# Shaping a minibinder against an Actinomycetota cupin

The target is a cupin domain-containing protein from Actinomycetota.

Target sequence: MSETTKKPAPGQTQGAQQGPKFDPADYAAELQNVRENRRIGTQIWFENDQVRIWDLSLEPGERVPFHCHDETYFWTVTDAGRVLQRYDDGTSRIVDVEVGHTNFLTYGAHECTVHDLENIGDTFFRCVTVVLKGADQARPA

Starting binder sequence: GFKELMEKFAEVLAEQAKGAKSMVEMIQNILAAVANFRAELFKEGDKDDPDDKKMLKVLDAIIKTLEKALKKEKKKKKKS

Folding the sequences together gives this model.
Amino acid sequence: MSETTKKPAPGQTQGAQQGPKFDPADYAAELQNVRENRRIGTQIWFENDQVRIWDLSLEPGERVPFHCHDETYFWTVTDAGRVLQRYDDGTSRIVDVEVGHTNFLTYGAHECTVHDLENIGDTFFRCVTVVLKGADQARPA
Amino acid sequence: GFKELMEKFAEVLAEQAKGAKSMVEMIQNILAAVANFRAELFKEGDKDDPDDKKMLKVLDAIIKTLEKALKKEKKKKKKS
Repeated sequence: MSETTKKPAPGQTQGAQQGPKFDPADYAAELQNVRENRRIGTQIWFENDQVRIWDLSLEPGERVPFHCHDETYFWTVTDAGRVLQRYDDGTSRIVDVEVGHTNFLTYGAHECTVHDLENIGDTFFRCVTVVLKGADQARPA
Repeated sequence: GFKELMEKFAEVLAEQAKGAKSMVEMIQNILAAVANFRAELFKEGDKDDPDDKKMLKVLDAIIKTLEKALKKEKKKKKKS
């Protein structure tokens, strides 16, 4: 399956580290149809034919369930935090991110990332995500 | 507030993404839009307002990242 998730390389700059292993079966309900779940943030601020812009806002202990990234996007942190990302292969990462931490990620027609996101810090965490829909228009349905 | 700034930013990005025919062109259009929005906020905003300060820091980070992404996308087009 060419859609295996393996997108850990964002740079382990400031406290990125391997997180605890877990059993994906514990999240079976979320993973069942996850490739159809493109809800990668907590609410949409704006969407048109070219962009989809998400707010992702998590109080301590809150979590975005497993979801699928298969569209080109960039994201930037507006409120610093410590987050845990679990992947569908049973691995995880813990990342300390600061305001302005920003990444740009591209996806080809057969590439995807499946992960969740949990605020494991003790303060409010927020990032903003901009999906570039036009760049992926040749992507199969 | 900060939410209002983000909503205005989103509208600017959406408009500038229109008509792009390649990833390179889309990044270029968005980078220009972000730079212009940053310039307007710096000129018209309140330098002591925490929301404006945070937004400027975020916009600077986005510009830096998009410049890097643009270089990377241009290398892909060379295919050598």

All structures and binding outcomes here come from computation, not measurement.

## The helical binding face

What happens when the binder takes Ala10Phe/Glu11Lys/Ile30Leu/Ile62Val, spread over its three helices? Predicted binding is greatly improved, and this mutant becomes the running best. In helix 1, Ala10 meets only the target's Phe46 and Ile53, whereas Phe10 also reaches Trp45, Val128 and Val130. The other positions keep their target partners: Lys11 lies against Phe46, Leu30 against Leu132, and Val62 against Phe74 and Thr76. An aromatic ring covering more hydrophobic surface is a tempting explanation, but the four mutations arrive together and share the credit.

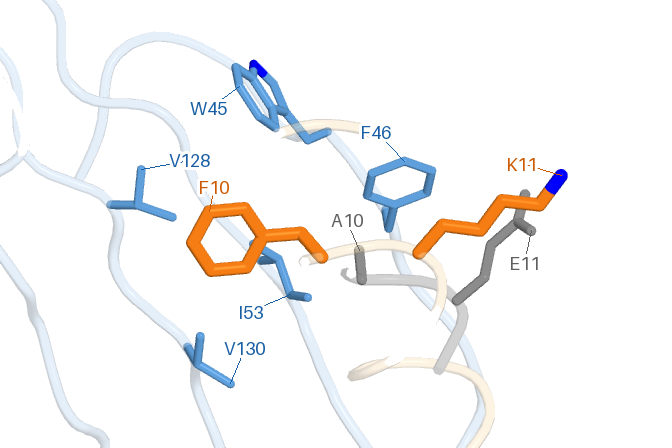
Ala10Phe/Glu11Lys, with old side chains in gray, new ones in orange, and target residues Trp45, Phe46, Ile53, Val128 and Val130 in blue. Here and below, any dashes link polar atoms that lie close in one sampled model; the discussion ignores those that don't recur across predictions.

## Helix 1 and the loop that follows it

What does Lys21Met do in the binder's loop after helix 1? The mutant ranks far worse. Lys21 has no steady partner, and methionine only grazes the target's Gln50. Meanwhile the binder shifts, so that its Phe10 and Lys11 leave target Phe46, and Phe10 also leaves Val130. The cost seems to lie in helix 1, although the contacts do not show why the binder moves.

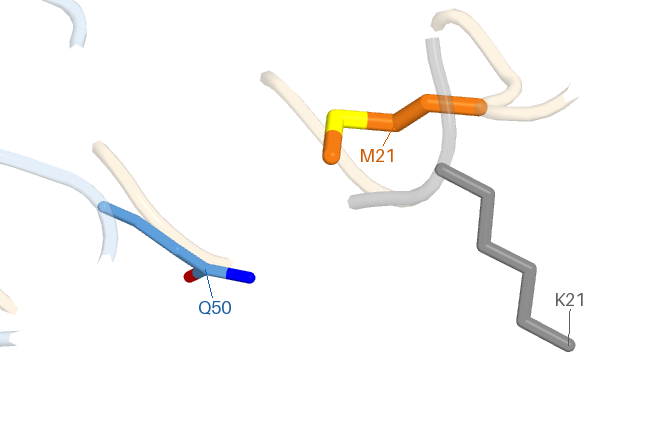
Lys21Met beside the target's Gln50.

How does Gly19Arg fare in the same loop? Predicted binding is sharply reduced. Glycine brushes the target's Gln50, arginine finds no lasting contact, and binder Phe10 loses target Val130. Glycine allows backbone angles that other residues adopt poorly, so the loop may need that freedom.

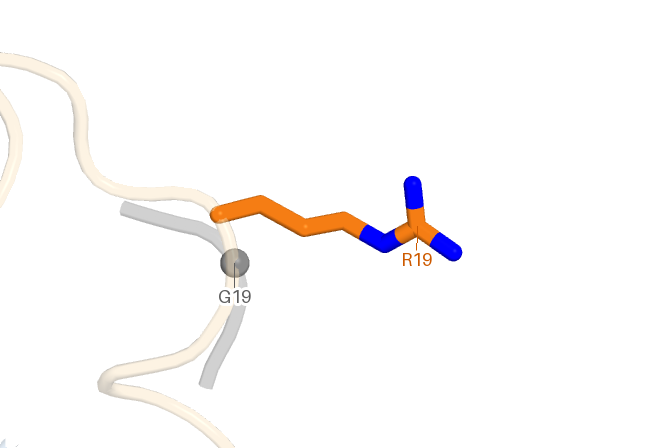
Gly19Arg, with no target residue near enough to be drawn.

And if helix 1 and the loop change together, as Glu7Val/Phe10Ile/Ala17Asn/Ala20Arg? The predicted effect is strongly negative. In the running best, Glu7 rests on the target's Trp45, Phe10 covers its hydrophobic patch, Ala17 meets Val51 and Ala20 skims Gln50. The mutant cannot be placed reliably on the target, so its contacts are unknown. Losing the ring and crowding the alanine sites are both plausible causes.

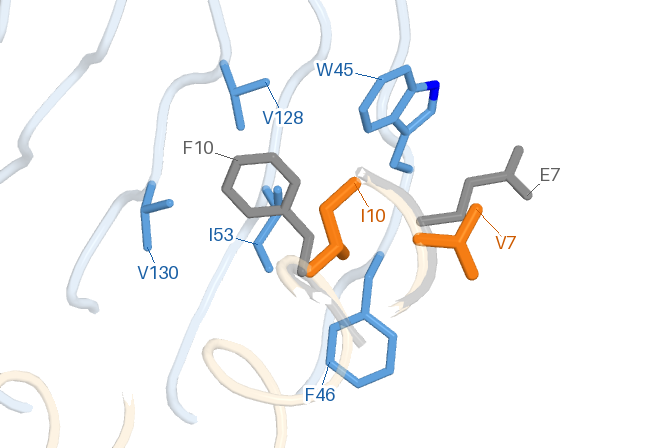
Phe10Ile/Glu7Val with target residues Trp45, Phe46, Ile53, Val128 and Val130.

## Helix 3 and its neighbours

What follows from Lys18Leu/Ile27Ala/Lys54Arg/Leu66Met, spanning the binder's loop and helices 2 and 3? The set is predicted to destabilize the complex greatly. Leu18 settles against the target's Gln50, Val51 and Leu132, where lysine only brushes Asn48 and Gln50, but Ala27 gives up Phe104, and Met66 trades Phe74 and Phe104 for a light touch on Thr102.

Binder Arg54 keeps the salt bridge to target Asp79, yet loses lysine's hydrogen bond to the Thr78 backbone and its packing against Thr78 and Val99. It also lies near the like charge of target Arg126. The whole binder moves, its Phe10 leaving Trp45 and Phe46 for Thr76 and Thr78. New loop contacts apparently cannot repay these losses, though no single mutation can be blamed.

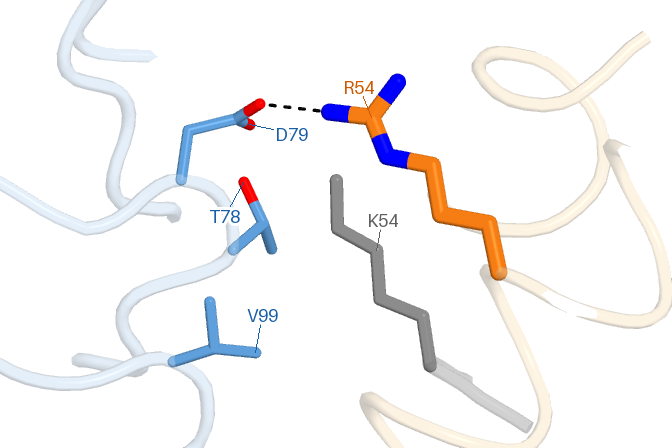
Lys54Arg with the target's Thr78, Asp79 and Val99.

Where does Lys57Gly, alone in helix 3, leave the design? It ranks far below the running best. Lysine lies against the target's Val99, and glycine has no side chain to replace that contact. The binder shifts, separating its Met6 from target Trp45 and its Phe10 from Phe46 and Val130. Lysine's hydrocarbon stem probably serves as packing surface, and glycine may also weaken the helix.

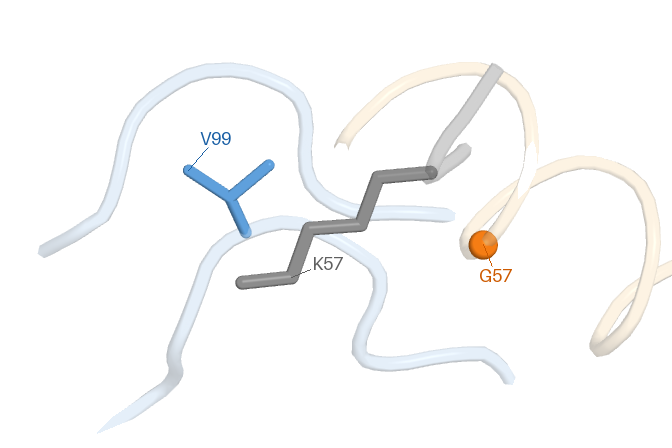
Lys57Gly next to target Val99.

## Around the target's Trp45

What comes of exchanging one hydrophobic residue for another in helix 1, with Met6Leu? Predicted binding is improved, and Leu6 joins the running best. Methionine contacts the target's Trp45, Thr78 and Arg126, while leucine keeps Trp45 and Thr78. No added contact explains the gain. Leucine is less flexible and suits a helix well, so it may fill the site at a smaller cost in lost motion.

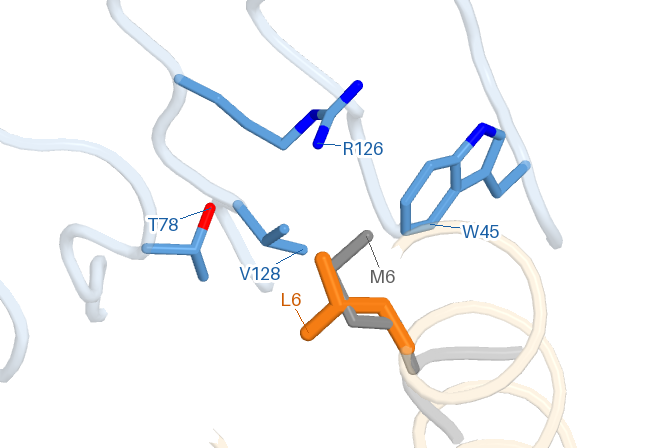
Met6Leu among target residues Trp45, Thr78, Arg126 and Val128.

How does the binder respond to Leu6Met/Glu7Phe/Lys11Asp/Gly19Pro? This mutant ranks worse. The restored Met6 only skims the target's Arg126 and Val128 in place of leucine's contacts with Trp45 and Thr78, and Asp11 loses Phe46. Phe7 rests on Trp45 as glutamate does, and Pro19, like glycine, grazes Gln50. Elsewhere, binder Lys54 gains target Thr78 while binder Met26 loses Gln50. Undoing Met6Leu probably contributes, but its share is unknown.

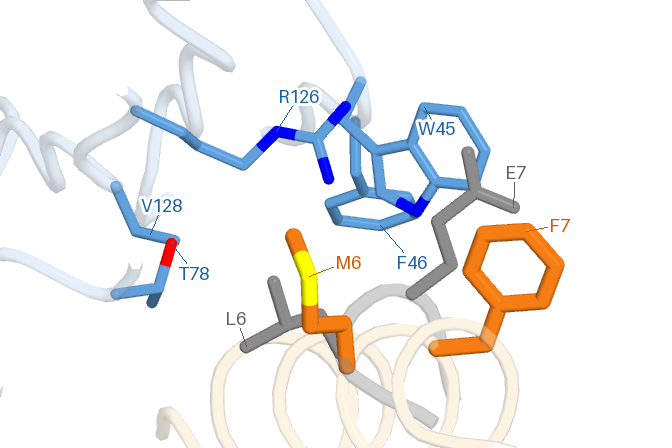
Leu6Met/Glu7Phe with the target's Trp45, Phe46, Thr78, Arg126 and Val128.

## Around the target's Gly100 and Phe104

What is the effect of Lys21Leu/Leu30Val/Ala61Glu/Glu73Met, across the binder's loop and helices 2 and 3? Predicted binding is greatly reduced. In the running best, Ala61 sits against the target's Gly100, while Lys21 only brushes Ala135 and Asp136, Leu30 brushes Phe74 and Leu132, and Glu73 brushes Thr106. The mutant yields no trustworthy arrangement to compare. Alanine facing glycine allows a close approach that a charged glutamate could obstruct, though that mutation is not tested alone.

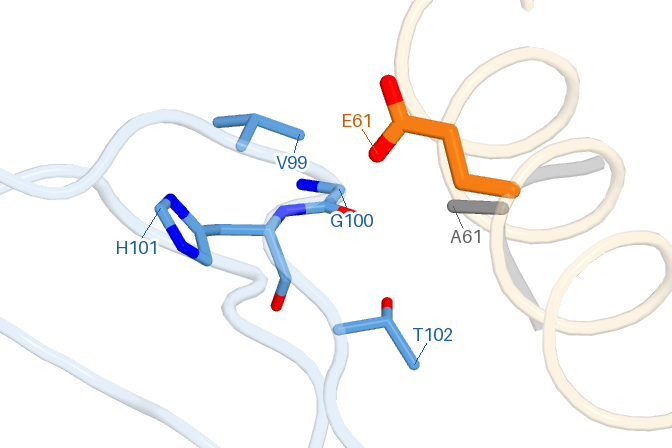
Ala61Glu laid onto the earlier design's pose, with target Val99, Gly100, His101 and Thr102.

And what of the single mutation Leu66Arg in helix 3? It is predicted to destabilize the complex severely. Leu66 nestles against the target's Phe74 and Phe104, and with arginine the binder's position becomes uncertain. A likely reason is that these rings favor a compact nonpolar partner, and that burying a charge between the proteins is costly.

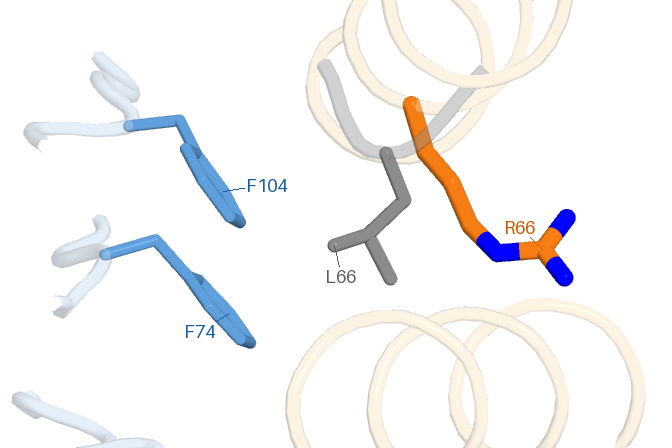
Leu66Arg overlaid on the earlier design's pose, beside target Phe74 and Phe104.

## Along helix 1

What does Lys3Leu bring near the start of the binder? The predicted effect is positive, and Leu3 is carried forward in the running best. Both side chains lie against the target's Trp45, so the partner stays the same while the chemistry changes. Leucine may offer the indole ring a better nonpolar surface, or may help steady the helix.

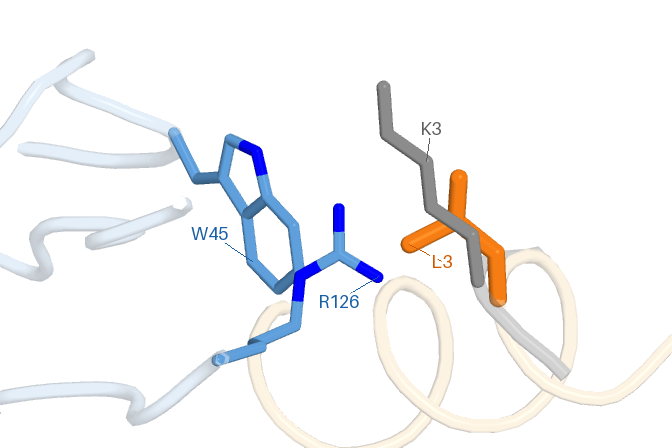
Lys3Leu with the target's Trp45 and Arg126.

How does Glu15Asp, which shortens a side chain by one carbon, compare? It ranks far worse. Either acid only grazes the target's Asn48, but binder Leu3 loses Trp45 and binder Lys18 loses Asn48, even as binder Met23 gains Ala135. The local contact does not explain the drop. Aspartate favors helices less than glutamate does, so it may disturb how helix 1 presents its other residues.

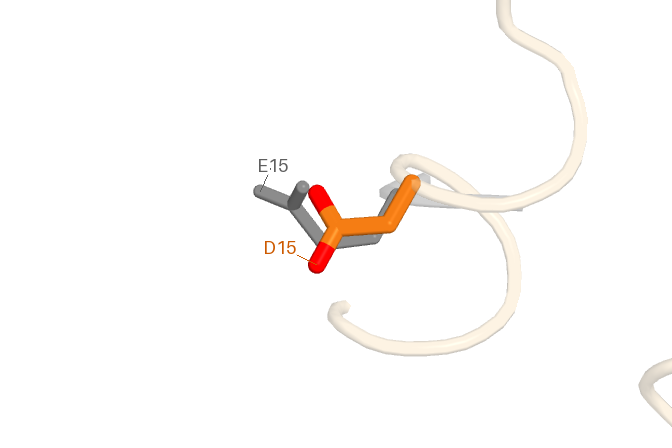
Glu15Asp, with no target residue within drawing distance.

What happens when the binder's ring grows, with Phe10Trp? Predicted binding is reduced. Tryptophan keeps the target's Trp45, Phe46 and Ile53 but misses Val128 and Val130. The binder's Leu3 and Glu7 also come off Trp45 and its Leu6 off Thr78, although its Met26 gains Val51. The larger ring seems to fit less well, perhaps propping the start of the helix away from the target.

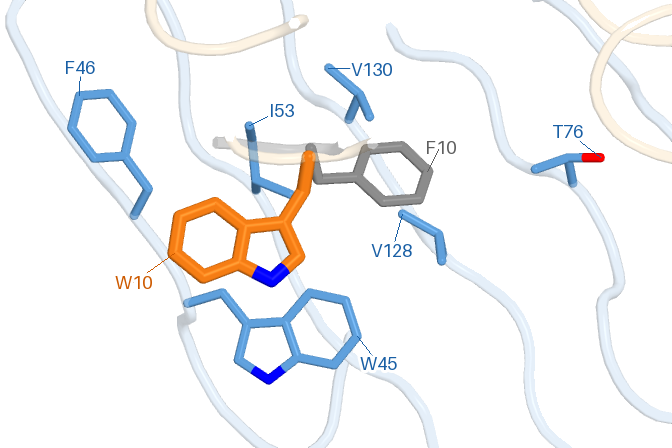
Phe10Trp amid target residues Trp45, Phe46, Ile53, Thr76, Val128 and Val130.

One position along, what does Lys11Thr do? The mutant ranks worse than the running best. Lysine lies against the target's Phe46, whereas threonine holds no steady contact, and binder Lys18 loses target Asn48. Threonine may be too short to reach the ring, and its branch near the backbone is less suited to a helix.

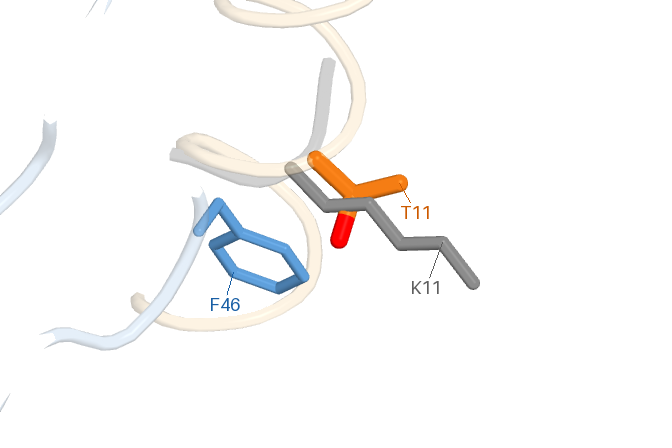
Lys11Thr beside target Phe46.

What if the same position returns to its starting residue, through Lys11Glu? The predicted effect is negative. Glutamate still meets the target's Phe46, but binder Leu6, Phe10 and Lys18 lose Thr78, Val130 and Asn48 respectively, while binder Ala17 gains Gln50 and Met23 gains Ala135. This isolates one of the first mutant's changes and supports Lys11 in the present background. Reaching Phe46 is apparently not enough, and charge may matter too.

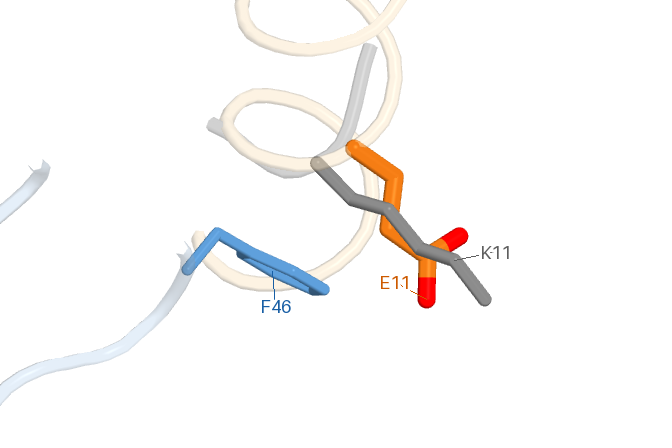
Lys11Glu beside target Phe46.

## Lysines around the interface

What does Lys18Arg do in the binder's loop? Predicted binding is essentially unchanged, so lysine stays. Lys18 rests against the target's Asn48, while arginine lightly touches Asn48 and Gln50. Loosening this contact costs little here, which cautions against blaming it alone for the earlier drops in which it disappears.

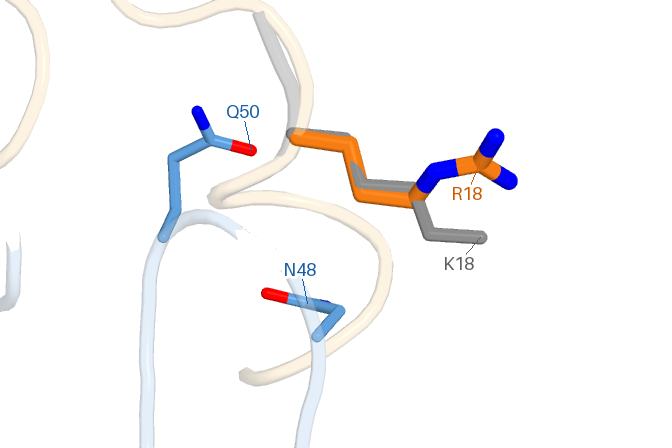
Lys18Arg with the target's Asn48 and Gln50.

How does the same exchange play out in helix 1, as Lys11Arg? The mutant ranks about level with the running best and is not kept. Arginine lies against the target's Phe46 just as lysine does. Taken with threonine and glutamate, this suggests a preference for a long, positively charged side chain, a kind that can interact favorably with an aromatic ring.

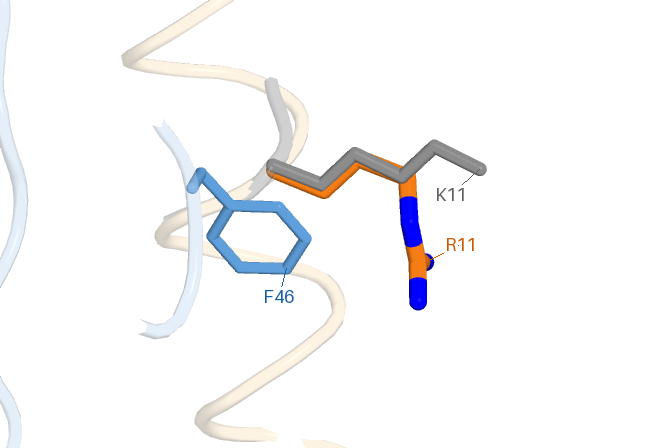
Lys11Arg next to target Phe46.

What comes of putting an aromatic ring in the loop, with Lys21Phe? The predicted effect is about neutral, and the running best stands. Lysine skims the target's Ala135, and phenylalanine skims Ala135 and Ala138, adding little packing. Since Lys21Met ranks far worse in an earlier background, no simple rule about charge or hydrophobicity accounts for this position.

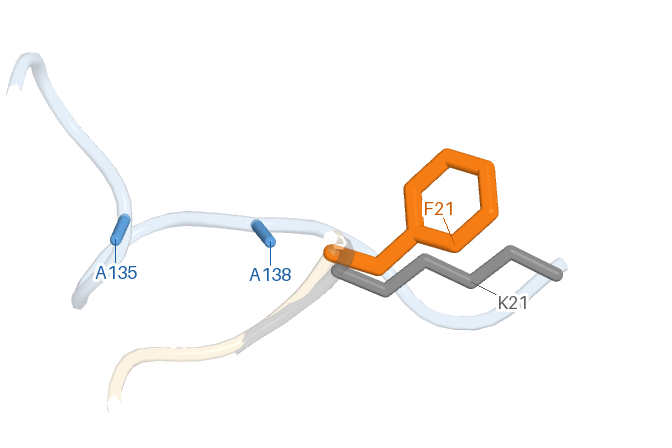
Lys21Phe near the target's Ala135 and Ala138.

And how does Lys57Arg fare in helix 3? Predicted binding is about the same, and lysine is retained. Arginine preserves the contact with the target's Val99, although binder Thr65 loses target Phe104. Set beside the glycine mutant, this suggests that the position needs a side chain able to reach Val99 and support the helix.

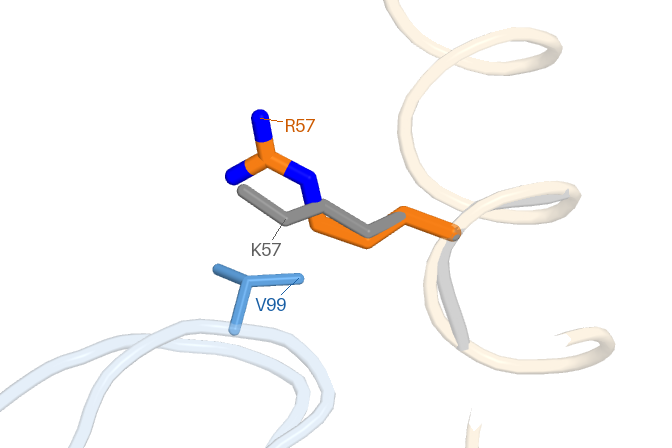
Lys57Arg beside target Val99.

## The interface as a whole

The best design overall is the Lys3Leu mutant, which carries Lys3Leu/Met6Leu/Ala10Phe/Glu11Lys/Ile30Leu/Ile62Val. It ranks far better than the start, and its interface is predicted with confidence.

Final binder sequence: GFLELLEKFFKVLAEQAKGAKSMVEMIQNLLAAVANFRAELFKEGDKDDPDDKKMLKVLDAVIKTLEKALKKEKKKKKKS

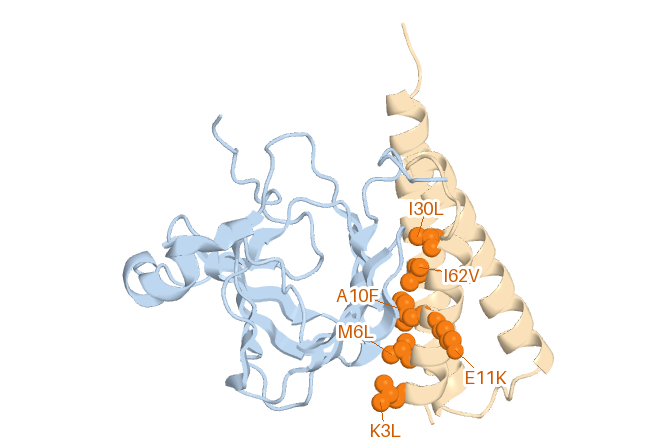
The final complex, with the target pale blue, the binder pale orange, and side chains that differ from the start as orange spheres.

What, then, does this target want? The predictions favor well-fitted nonpolar side chains laid across its strands. On the binder's helix 1, that means leucines at positions 3 and 6 against target Trp45, and phenylalanine at 10 spanning Trp45, Phe46, Ile53, Val128 and Val130. Lysine or arginine suits position 11, beside target Phe46. On helix 2, Met23 and Met26 cover target Leu132, and Ile27 meets Phe104.

On helix 3, the predictions favor leucine at 66 against target Phe74 and Phe104, and lysine or arginine at 57 against Val99. The best design also keeps a small Ala61 opposite target Gly100, and Lys54 bonded to the Thr78 backbone and Asp79, although both are varied only in combination.

The predictions disfavor arginine at binder positions 19 and 66, glycine at 57, tryptophan at 10, and threonine or glutamate at 11. They also disfavor aspartate at 15 and methionine at 21, where the binder hardly meets the target, so even a peripheral mutation is best judged by whether helix 1 stays seated on the target's Trp45 and Phe46.